Student: The target is a Lactobacillus toxin of the type II RelE/ParE family: MQKYIIKVTPNVTIALKEIYQSILKVSQSHQTAQNYIKDLEQTMQALNYFPERYRKTPSGKYRRVNFKKYAIFYFIENDTVHIIDVILASSSTVFKY

The starting design is a 63-residue minibinder: SEEEEKEEELEDLEYMIKTYEMFYQTLKEDIENGEGSEEDREFMEQMAKELEELKEEYYSLLQ

Co-folded model of the target and the binder:
């Protein structure tokens, strides 16, 4: 079975930093925020195996996997999974995809 | 509504089960034709376990 290269956009890197700060603010714990981001990143890295398992978005252009309250949007191209956004699943921005 | 959320969840599970079965069958055929690696056999075993869990979740929702 094919393994994929995981690439993230600069937008995702920025989103991860903002999520870290959000969790830090609520939990008041660097360890909690660090563990949260670690688990979120592990969900993203797991897409190197069988990324086709998640159904395409309504636009037909992307796929979605959830981690807790966040939606992770990606697409598959050749040997690469391109992760392009991480947003709150409750956000109206979800409908863009 | 709760019924709409349940129906969407069932549809997602149906898609995932069908997709797992399709990829599992492909790996099985590759191995039977001598084209599979040891890593492919490990993936096939992992997929079978995950497929069983998906089916259990699916039938649990049908109750």
């Amino acid at each position: 079975m094919q393994k994929y290269i995981i690439k993230v956009t600069p937008n995702v890197t920025i989103a991860l930093k903002e999520i870290y700060q959000s969790i830090l603010k609520v939990s008041q714990s660097h360890q909690t925020a660090q563990n949260y981001i670690k688990d979120l990143e592990q969900t993203m890295q797991a897409l190197n195996y069988f990324p086709e398992r998640y159904r395409k978005t309504p636009s037909g252009k992307y796929r979605r996997v959830n981690f807790k309250k966040y939606a992770i949007f990606y697409f598959i191209e050749n040997d690469t999974v391109h992760i392009i956004d991480v947003i709150l699943a409750s956000s109206s921005t979800v409908f863009k995809y | 509504s709760e019924e709409e959320e349940k129906e969407e969840e069932l549809e997602d599970l149906e898609y995932m089960i069908k997709t797992y079965e399709m990829f599992y069958q492909t790996l099985k055929e590759d191995i039977e034709n001598g084209e599979g690696s040891e890593e492919d056999r490990e993936f096939m075993e992992q997929m079978a376990k995950e497929l069983e869990e998906l089916k259990e979740e699916y039938y649990s929702l049908l109750q």

How does it sit?

Tutor: Two helices meet the target. On the first, Glu11 and Asp12 form salt bridges with target Arg55, while Tyr15, Met16, Thr19, Tyr20 and Phe23 line the target's stretch from Phe50 to Arg55. On the second, Phe43, Gln46 and Met47 cover target Met1, Tyr49 and Phe50, and Glu39 pairs with target Lys3. All structures and binding effects here are computed, not measured.

Student: Binder Phe23 rests on target Met1, Phe50 and Glu52, Glu39 pairs with target Lys3, and Asp40 hydrogen-bonds to the target's Met1 backbone. Should p.Phe23Trp with p.Glu39Trp and p.Asp40Tyr be avoided?

Tutor: Yes, predicted binding drops sharply, and no reliable pose emerges. Added bulk and the loss of two acids could both contribute.

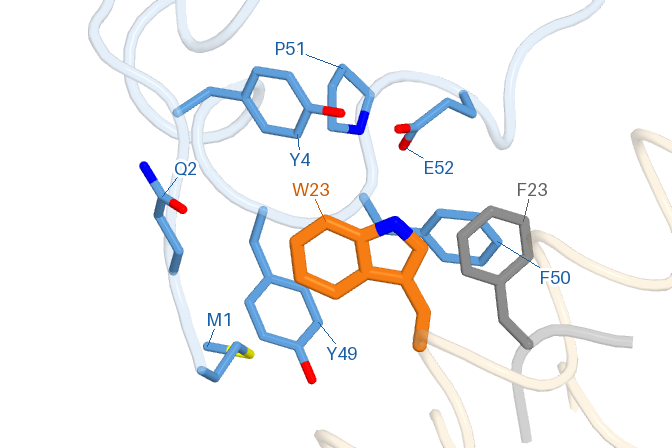
Close-up of p.Phe23Trp near target Met1, Phe50 and Glu52, with the old side chain gray, the new one orange and target residues blue. The close-ups each come from a single predicted structure, whose polar contacts are dashed; the text counts only contacts that most of the models share.

Student: Next, p.Phe23His and p.Glu39Tyr come with p.Glu50Asp, where binder Glu50 grazes target Tyr49. Keep or toss?

Tutor: Toss; modelled binding is far worse, with the placement uncertain. Histidine is more polar than phenylalanine, and tyrosine cannot form a salt bridge, so either may hurt.

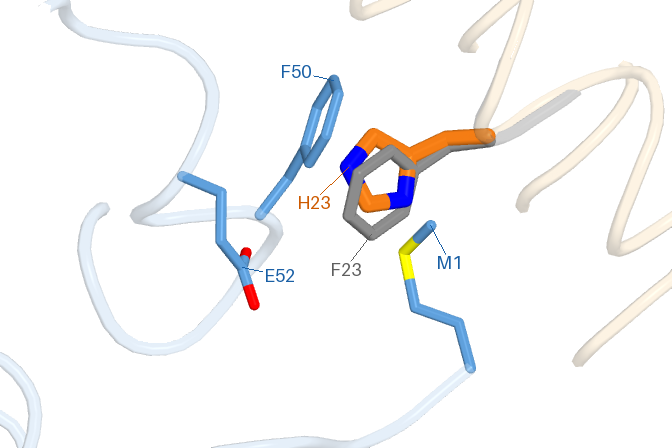
p.Phe23His, overlaid on the earlier pose, by target Met1, Phe50 and Glu52.

Student: Binder Met16 leans on target Tyr54. What happens with p.Met16Ile plus p.Asp40Leu?

Tutor: Binding is expected to get much weaker, and the pose is unresolved. Leucine's side chain cannot make Asp40's hydrogen bond, though isoleucine may share the blame.

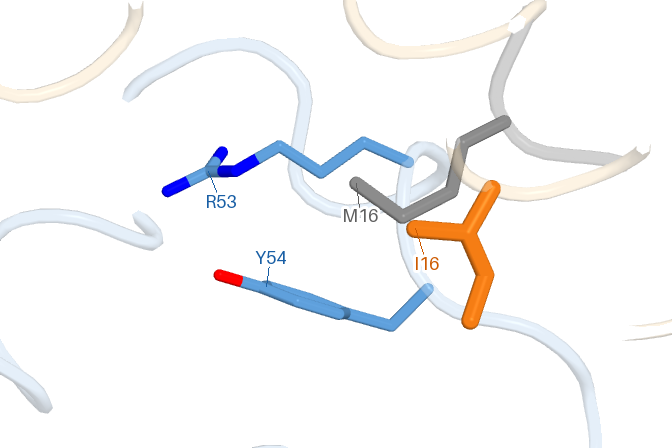
p.Met16Ile beside target Arg53 and Tyr54.

Student: Binder Phe43 touches target Met1, Lys3 and Tyr49. Characterise p.Phe43Leu with p.Glu11Leu and p.Glu39Lys, which replace two salt-bridging acids.

Tutor: Severely impaired predicted binding, without a dependable pose. Removing the partners of target Arg55 and Lys3, and putting positive charge near the latter, plausibly hurts.

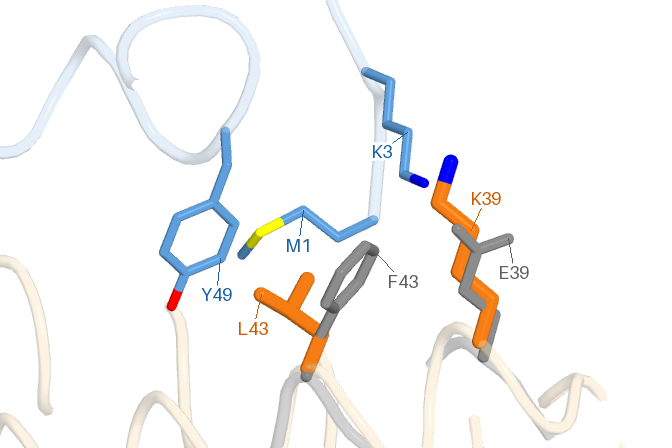
p.Phe43Leu and p.Glu39Lys, overlaid on the earlier pose, near target Met1, Lys3 and Tyr49.

Student: Binder Met22 and Ile31 have no steady target contacts. Should we avoid p.Met22Lys with p.Ile31Ala?

Tutor: No, the pair boosts predicted binding and becomes the working design. Neither new residue engages the target consistently, so contacts don't explain the gain.

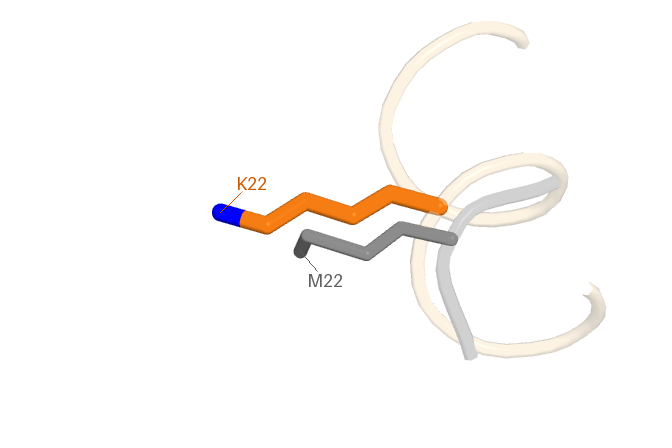
p.Met22Lys, with no target residue close enough to draw.

Student: Binder Glu8 brushes target Arg55, Thr19 meets target Phe50, and Phe43 now touches target Met1 and Tyr49. Keep or toss p.Glu8Leu, p.Thr19Ile and p.Phe43Gln?

Tutor: Toss; computed binding falls steeply. Leu8 and Gln43 keep the same neighbours, and Ile19 adds target Arg53, so the contacts offer no clear cause.

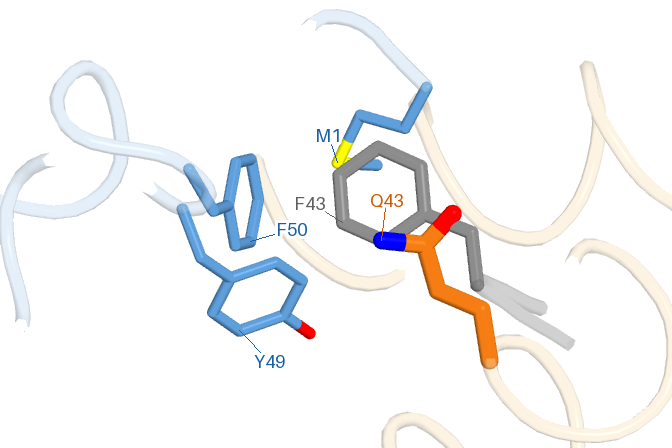
p.Phe43Gln near target Met1, Tyr49 and Phe50.

Student: What if we go with p.Met16Asn and p.Thr19Gly, at the contacts with target Tyr54 and Phe50?

Tutor: Predicted binding gets much weaker, and no convincing pose forms. Glycine removes a packing side chain and tends to loosen helices, so the asparagine need not be responsible.

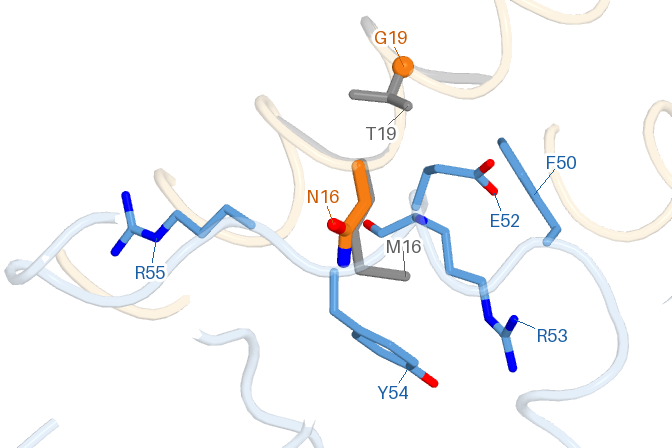
p.Met16Asn and p.Thr19Gly, overlaid on the earlier pose, along target Phe50, Arg53 and Tyr54.

Student: Binder Asp12 pairs with target Arg55, and Tyr20 lies against target Phe50 and Arg53. Characterise p.Asp12Pro with p.Tyr20His.

Tutor: Badly impaired binding in the model, with no trustworthy placement. Proline removes the charge and disrupts helical hydrogen bonding, which could mask whatever histidine does.

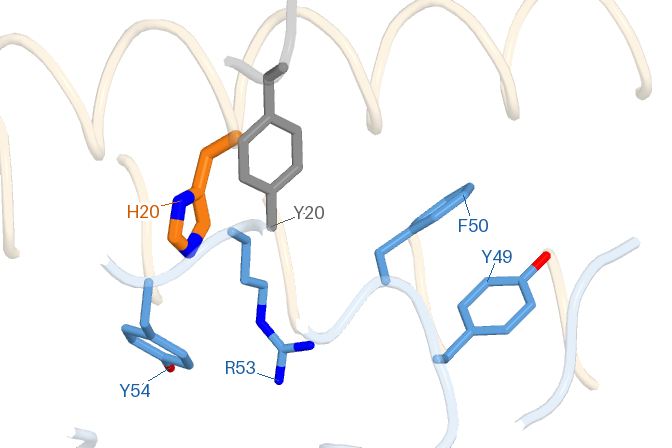
p.Tyr20His near target Phe50, Arg53 and Tyr54.

Student: Binder Phe23 and Phe43 both touch target Met1. Should p.Phe23Gly with p.Phe43Met be avoided?

Tutor: Yes, expected binding drops a long way. Met43 still reaches target Met1 and Tyr49, but Gly23 only skims Met1. Losing the ring against target Phe50 and Glu52 is a likely cost.

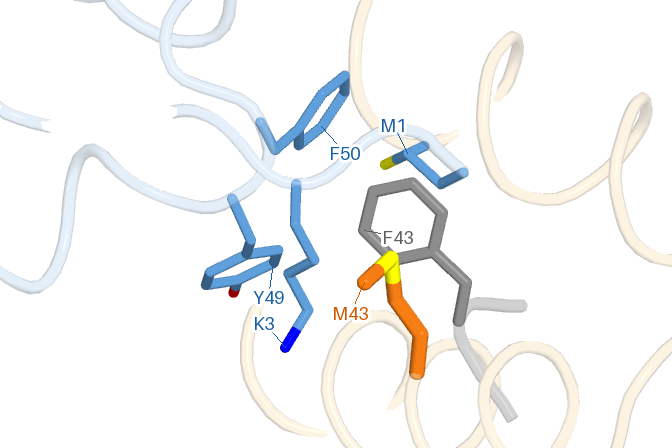
p.Phe43Met among target Met1, Lys3, Tyr49 and Phe50.

Student: Binder Met47 sits on target Met1 and Phe50. Keep or toss p.Met47Arg with p.Phe23Met and p.Phe43Arg, which replace those same two rings?

Tutor: Toss; predicted binding is far worse and the pose unreliable. Two arginines probably suit this greasy patch poorly, especially near target Lys3.

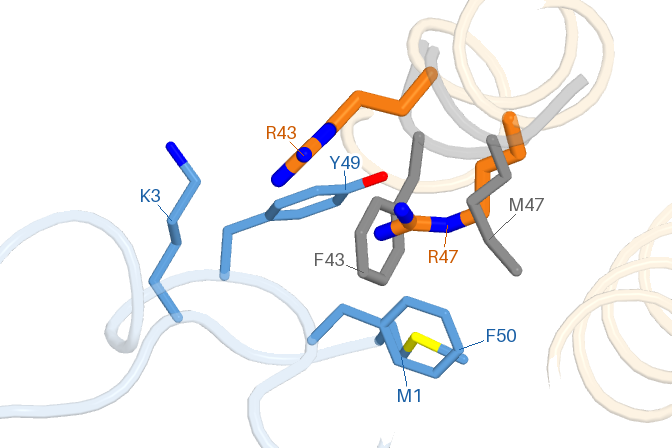
p.Phe43Arg and p.Met47Arg, overlaid on the earlier pose, by target Met1, Lys3, Tyr49 and Phe50.

Student: Binder Gln46, like Phe43, touches target Tyr49. What happens with p.Gln46Ile, p.Phe43Met and, over by target Tyr54, p.Met16Asp?

Tutor: Modelled binding weakens greatly, with no settled pose. Both helices change at once, so the cause is unclear.

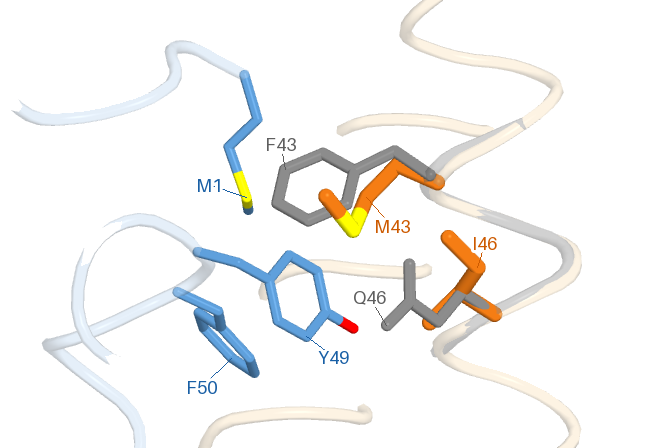
p.Phe43Met and p.Gln46Ile, overlaid on the earlier pose, near target Met1, Tyr49 and Phe50.

Student: Characterise p.Phe43Met with p.Gln46Val, changing just those two neighbours of target Tyr49.

Tutor: Impaired predicted binding. Met43 retains target Met1 and Tyr49, but Val46 has no lasting contact, perhaps because it is too short.

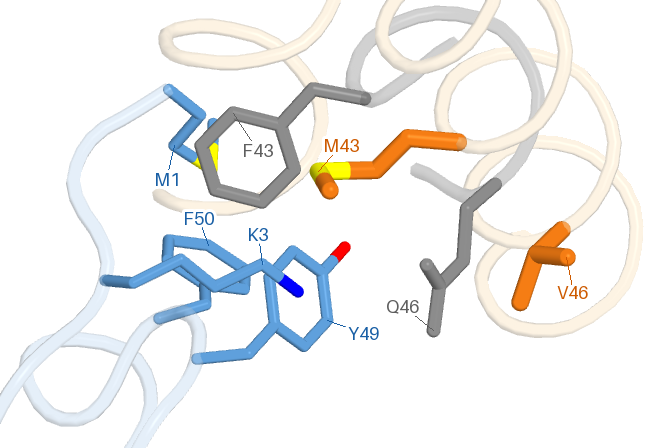
p.Phe43Met and p.Gln46Val near target Met1, Tyr49 and Phe50.

Student: Should we avoid p.Phe43Met with p.Tyr20Gly, which removes the ring against target Phe50 and Arg53?

Tutor: Yes, computed binding plunges and the placement is doubtful. Glycine may leave a gap and weaken the first helix.

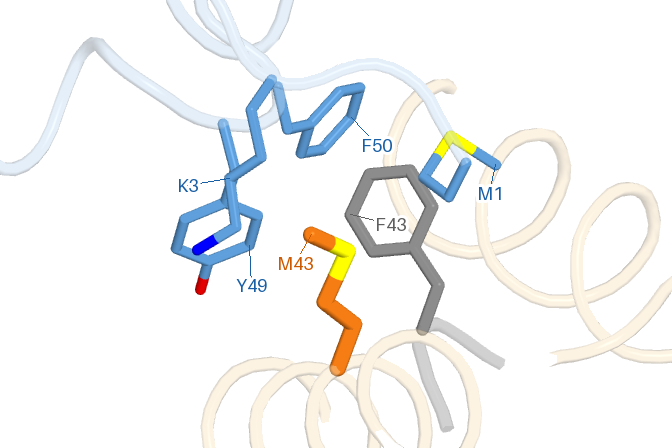
p.Phe43Met beside target Met1, Lys3, Tyr49 and Phe50.

Student: Keep or toss p.Glu8Ile, on the fringe of target Arg55, with p.Phe23Val, where the ring spans target Met1, Phe50 and Glu52?

Tutor: Toss; predicted binding worsens. Ile8 stays marginal, while Val23 reaches only target Phe50, suggesting valine is too small there.

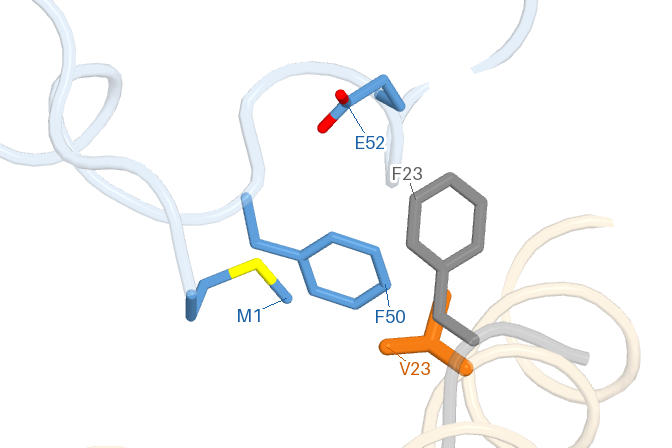
p.Phe23Val facing target Met1, Phe50 and Glu52.

Student: Binder Glu50 now hydrogen-bonds to target Tyr49. What happens with p.Glu50Ser, plus p.Glu11Arg and p.Asp40Val at the links to target Arg55 and Met1?

Tutor: Binding is expected to be far weaker, and no credible pose appears. Three polar links are at stake, and Arg11 could repel target Arg55.

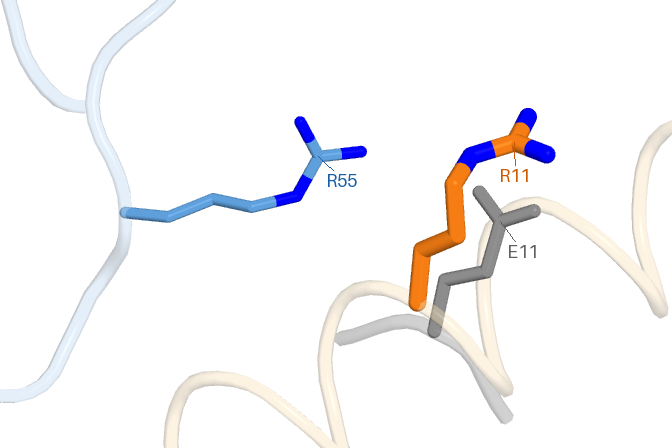
p.Glu11Arg next to target Arg55.

Student: Binder Tyr15 lies along target Arg53, Tyr54 and Arg55, and hydrogen-bonds to target Arg63 and the Glu52 backbone. Characterise p.Tyr15Trp with p.Phe23Tyr, at the three-way contact we just saw.

Tutor: Impaired binding, by prediction. Trp15 keeps only target Arg55 and loses both hydrogen bonds, while Tyr23 loses target Met1. The larger side chains seem to fit less well.

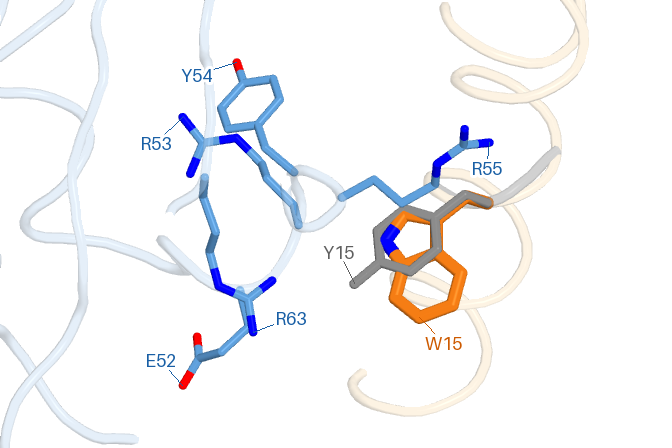
p.Tyr15Trp near target Glu52, Arg53, Tyr54, Arg55 and Arg63.

Student: Binder Met16 still meets target Tyr54, Tyr20 meets target Phe50 and Arg53, and Thr26 has no regular partner. Should p.Met16Asn, p.Tyr20His and p.Thr26Ile be avoided?

Tutor: No, they raise predicted binding, and all three join the working design. The pose shifts. Asn16 keeps target Tyr54 and hydrogen-bonds to the target's Arg55 backbone, His20 nestles against target Arg53 and Tyr54, and Ile26 makes no steady contact.

Binder Thr19 and Phe23 gain target Arg53, and Leu27 gains target Phe50. In exchange, Glu11 loses its salt bridge, and Tyr15 loses target Arg53 and its bond to the Glu52 backbone. Asn16 and His20 each appeared in a losing variant, so they may need each other, or glycine and proline may have caused those losses.

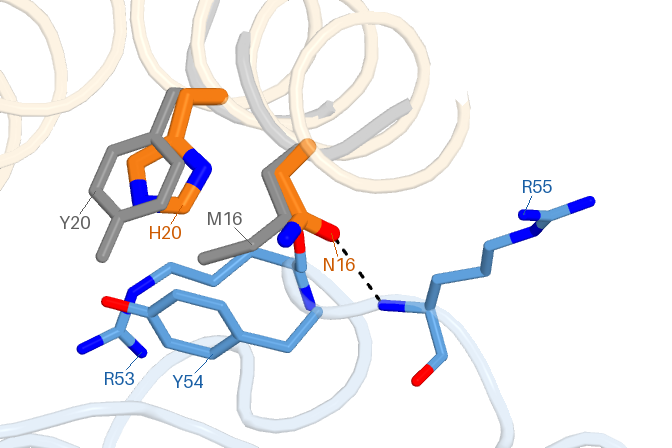
p.Tyr20His and p.Met16Asn by target Arg53, Tyr54 and Arg55, with the old binder overlaid on the new pose.

Student: Now binder Phe43 touches only target Tyr49, and Met47 just grazes target Phe50 and Arg53. Keep or toss p.Phe43Thr with p.Met47Leu?

Tutor: Keep; modelled binding improves, and this becomes the working design. Thr43 contacts target Met1 and Tyr49, and Leu47 settles on target Tyr49 and Phe50. Binder Glu11 regains its salt bridge, Tyr15 meets target Tyr54, and Glu50 hydrogen-bonds to target Tyr49, though Gln46 leaves target Ala46. The compact pair may seat the helix better in the shifted pose.

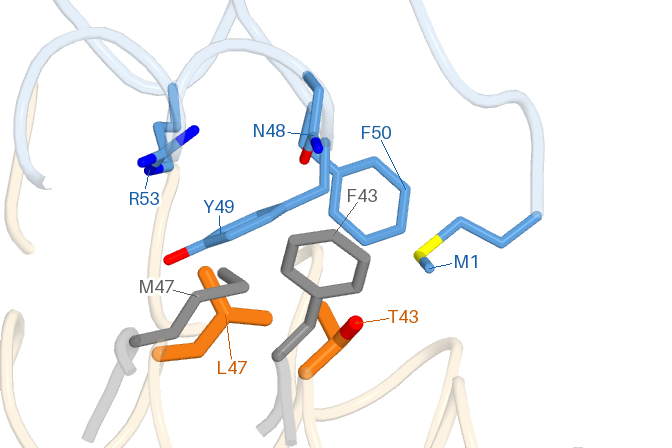
p.Phe43Thr and p.Met47Leu against target Met1, Tyr49 and Phe50.

Student: What happens with p.Glu11Pro and p.Thr43Gln, at those contacts with target Arg55, Met1 and Tyr49?

Tutor: Predicted binding gets weaker. Pro11 hardly reaches target Arg55, and Gln43 loses target Met1. Binder Gln46 regains target Ala46, but Leu47 and Glu50 lose target Tyr49, and Glu39 no longer packs against target Lys3. Both the missing salt bridge and a looser second helix probably matter.

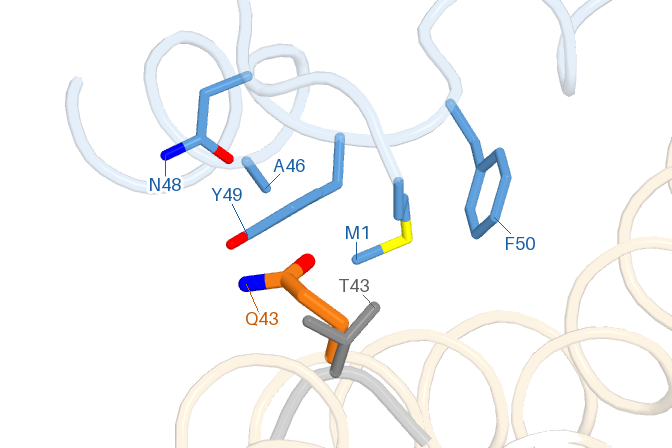
p.Thr43Gln near target Met1, Ala46, Tyr49 and Phe50.

Student: Which design comes out best overall?

Tutor: The one carrying p.Met16Asn, p.Tyr20His, p.Met22Lys, p.Thr26Ile, p.Ile31Ala, p.Phe43Thr and p.Met47Leu. Its interface is confidently modelled, and it is predicted to bind far better than the start: SEEEEKEEELEDLEYNIKTHEKFYQILKEDAENGEGSEEDRETMEQLAKELEELKEEYYSLLQ

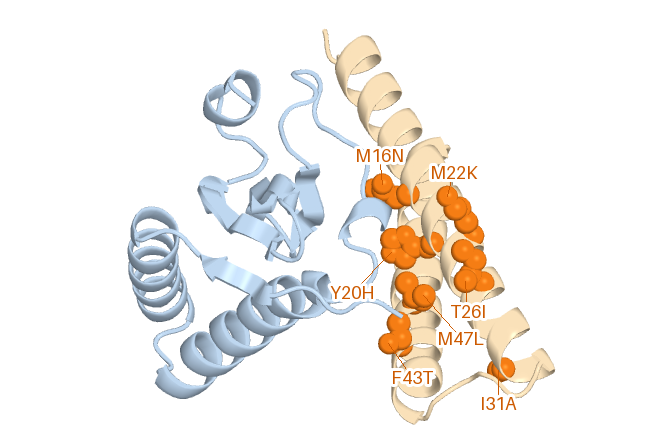
The final complex, with the target pale blue, the binder pale orange and side chains that differ from the start as orange spheres.

Student: So what does this target want?

Tutor: The predictions favor acids facing its basic residues: binder Glu11 and Asp12 at target Arg55, Glu39 at target Lys3, and Glu50 at target Arg53, also hydrogen-bonding to target Tyr49. Along target Arg53 to Arg55, they favor Tyr15 for packing, with Asn16, Thr19 and His20 supplying hydrogen bonds. Over target Met1, Tyr49 and Phe50, they favor the ring of Phe23, nonpolar Leu27 and Leu47, and a compact Thr43.

They disfavor glycine or proline in the contacting helices, positive charge facing target Lys3 or Arg55, and replacing Phe23, Tyr15 or the salt-bridging acids. Every variant changes several residues at once, so these single-position preferences remain inferences.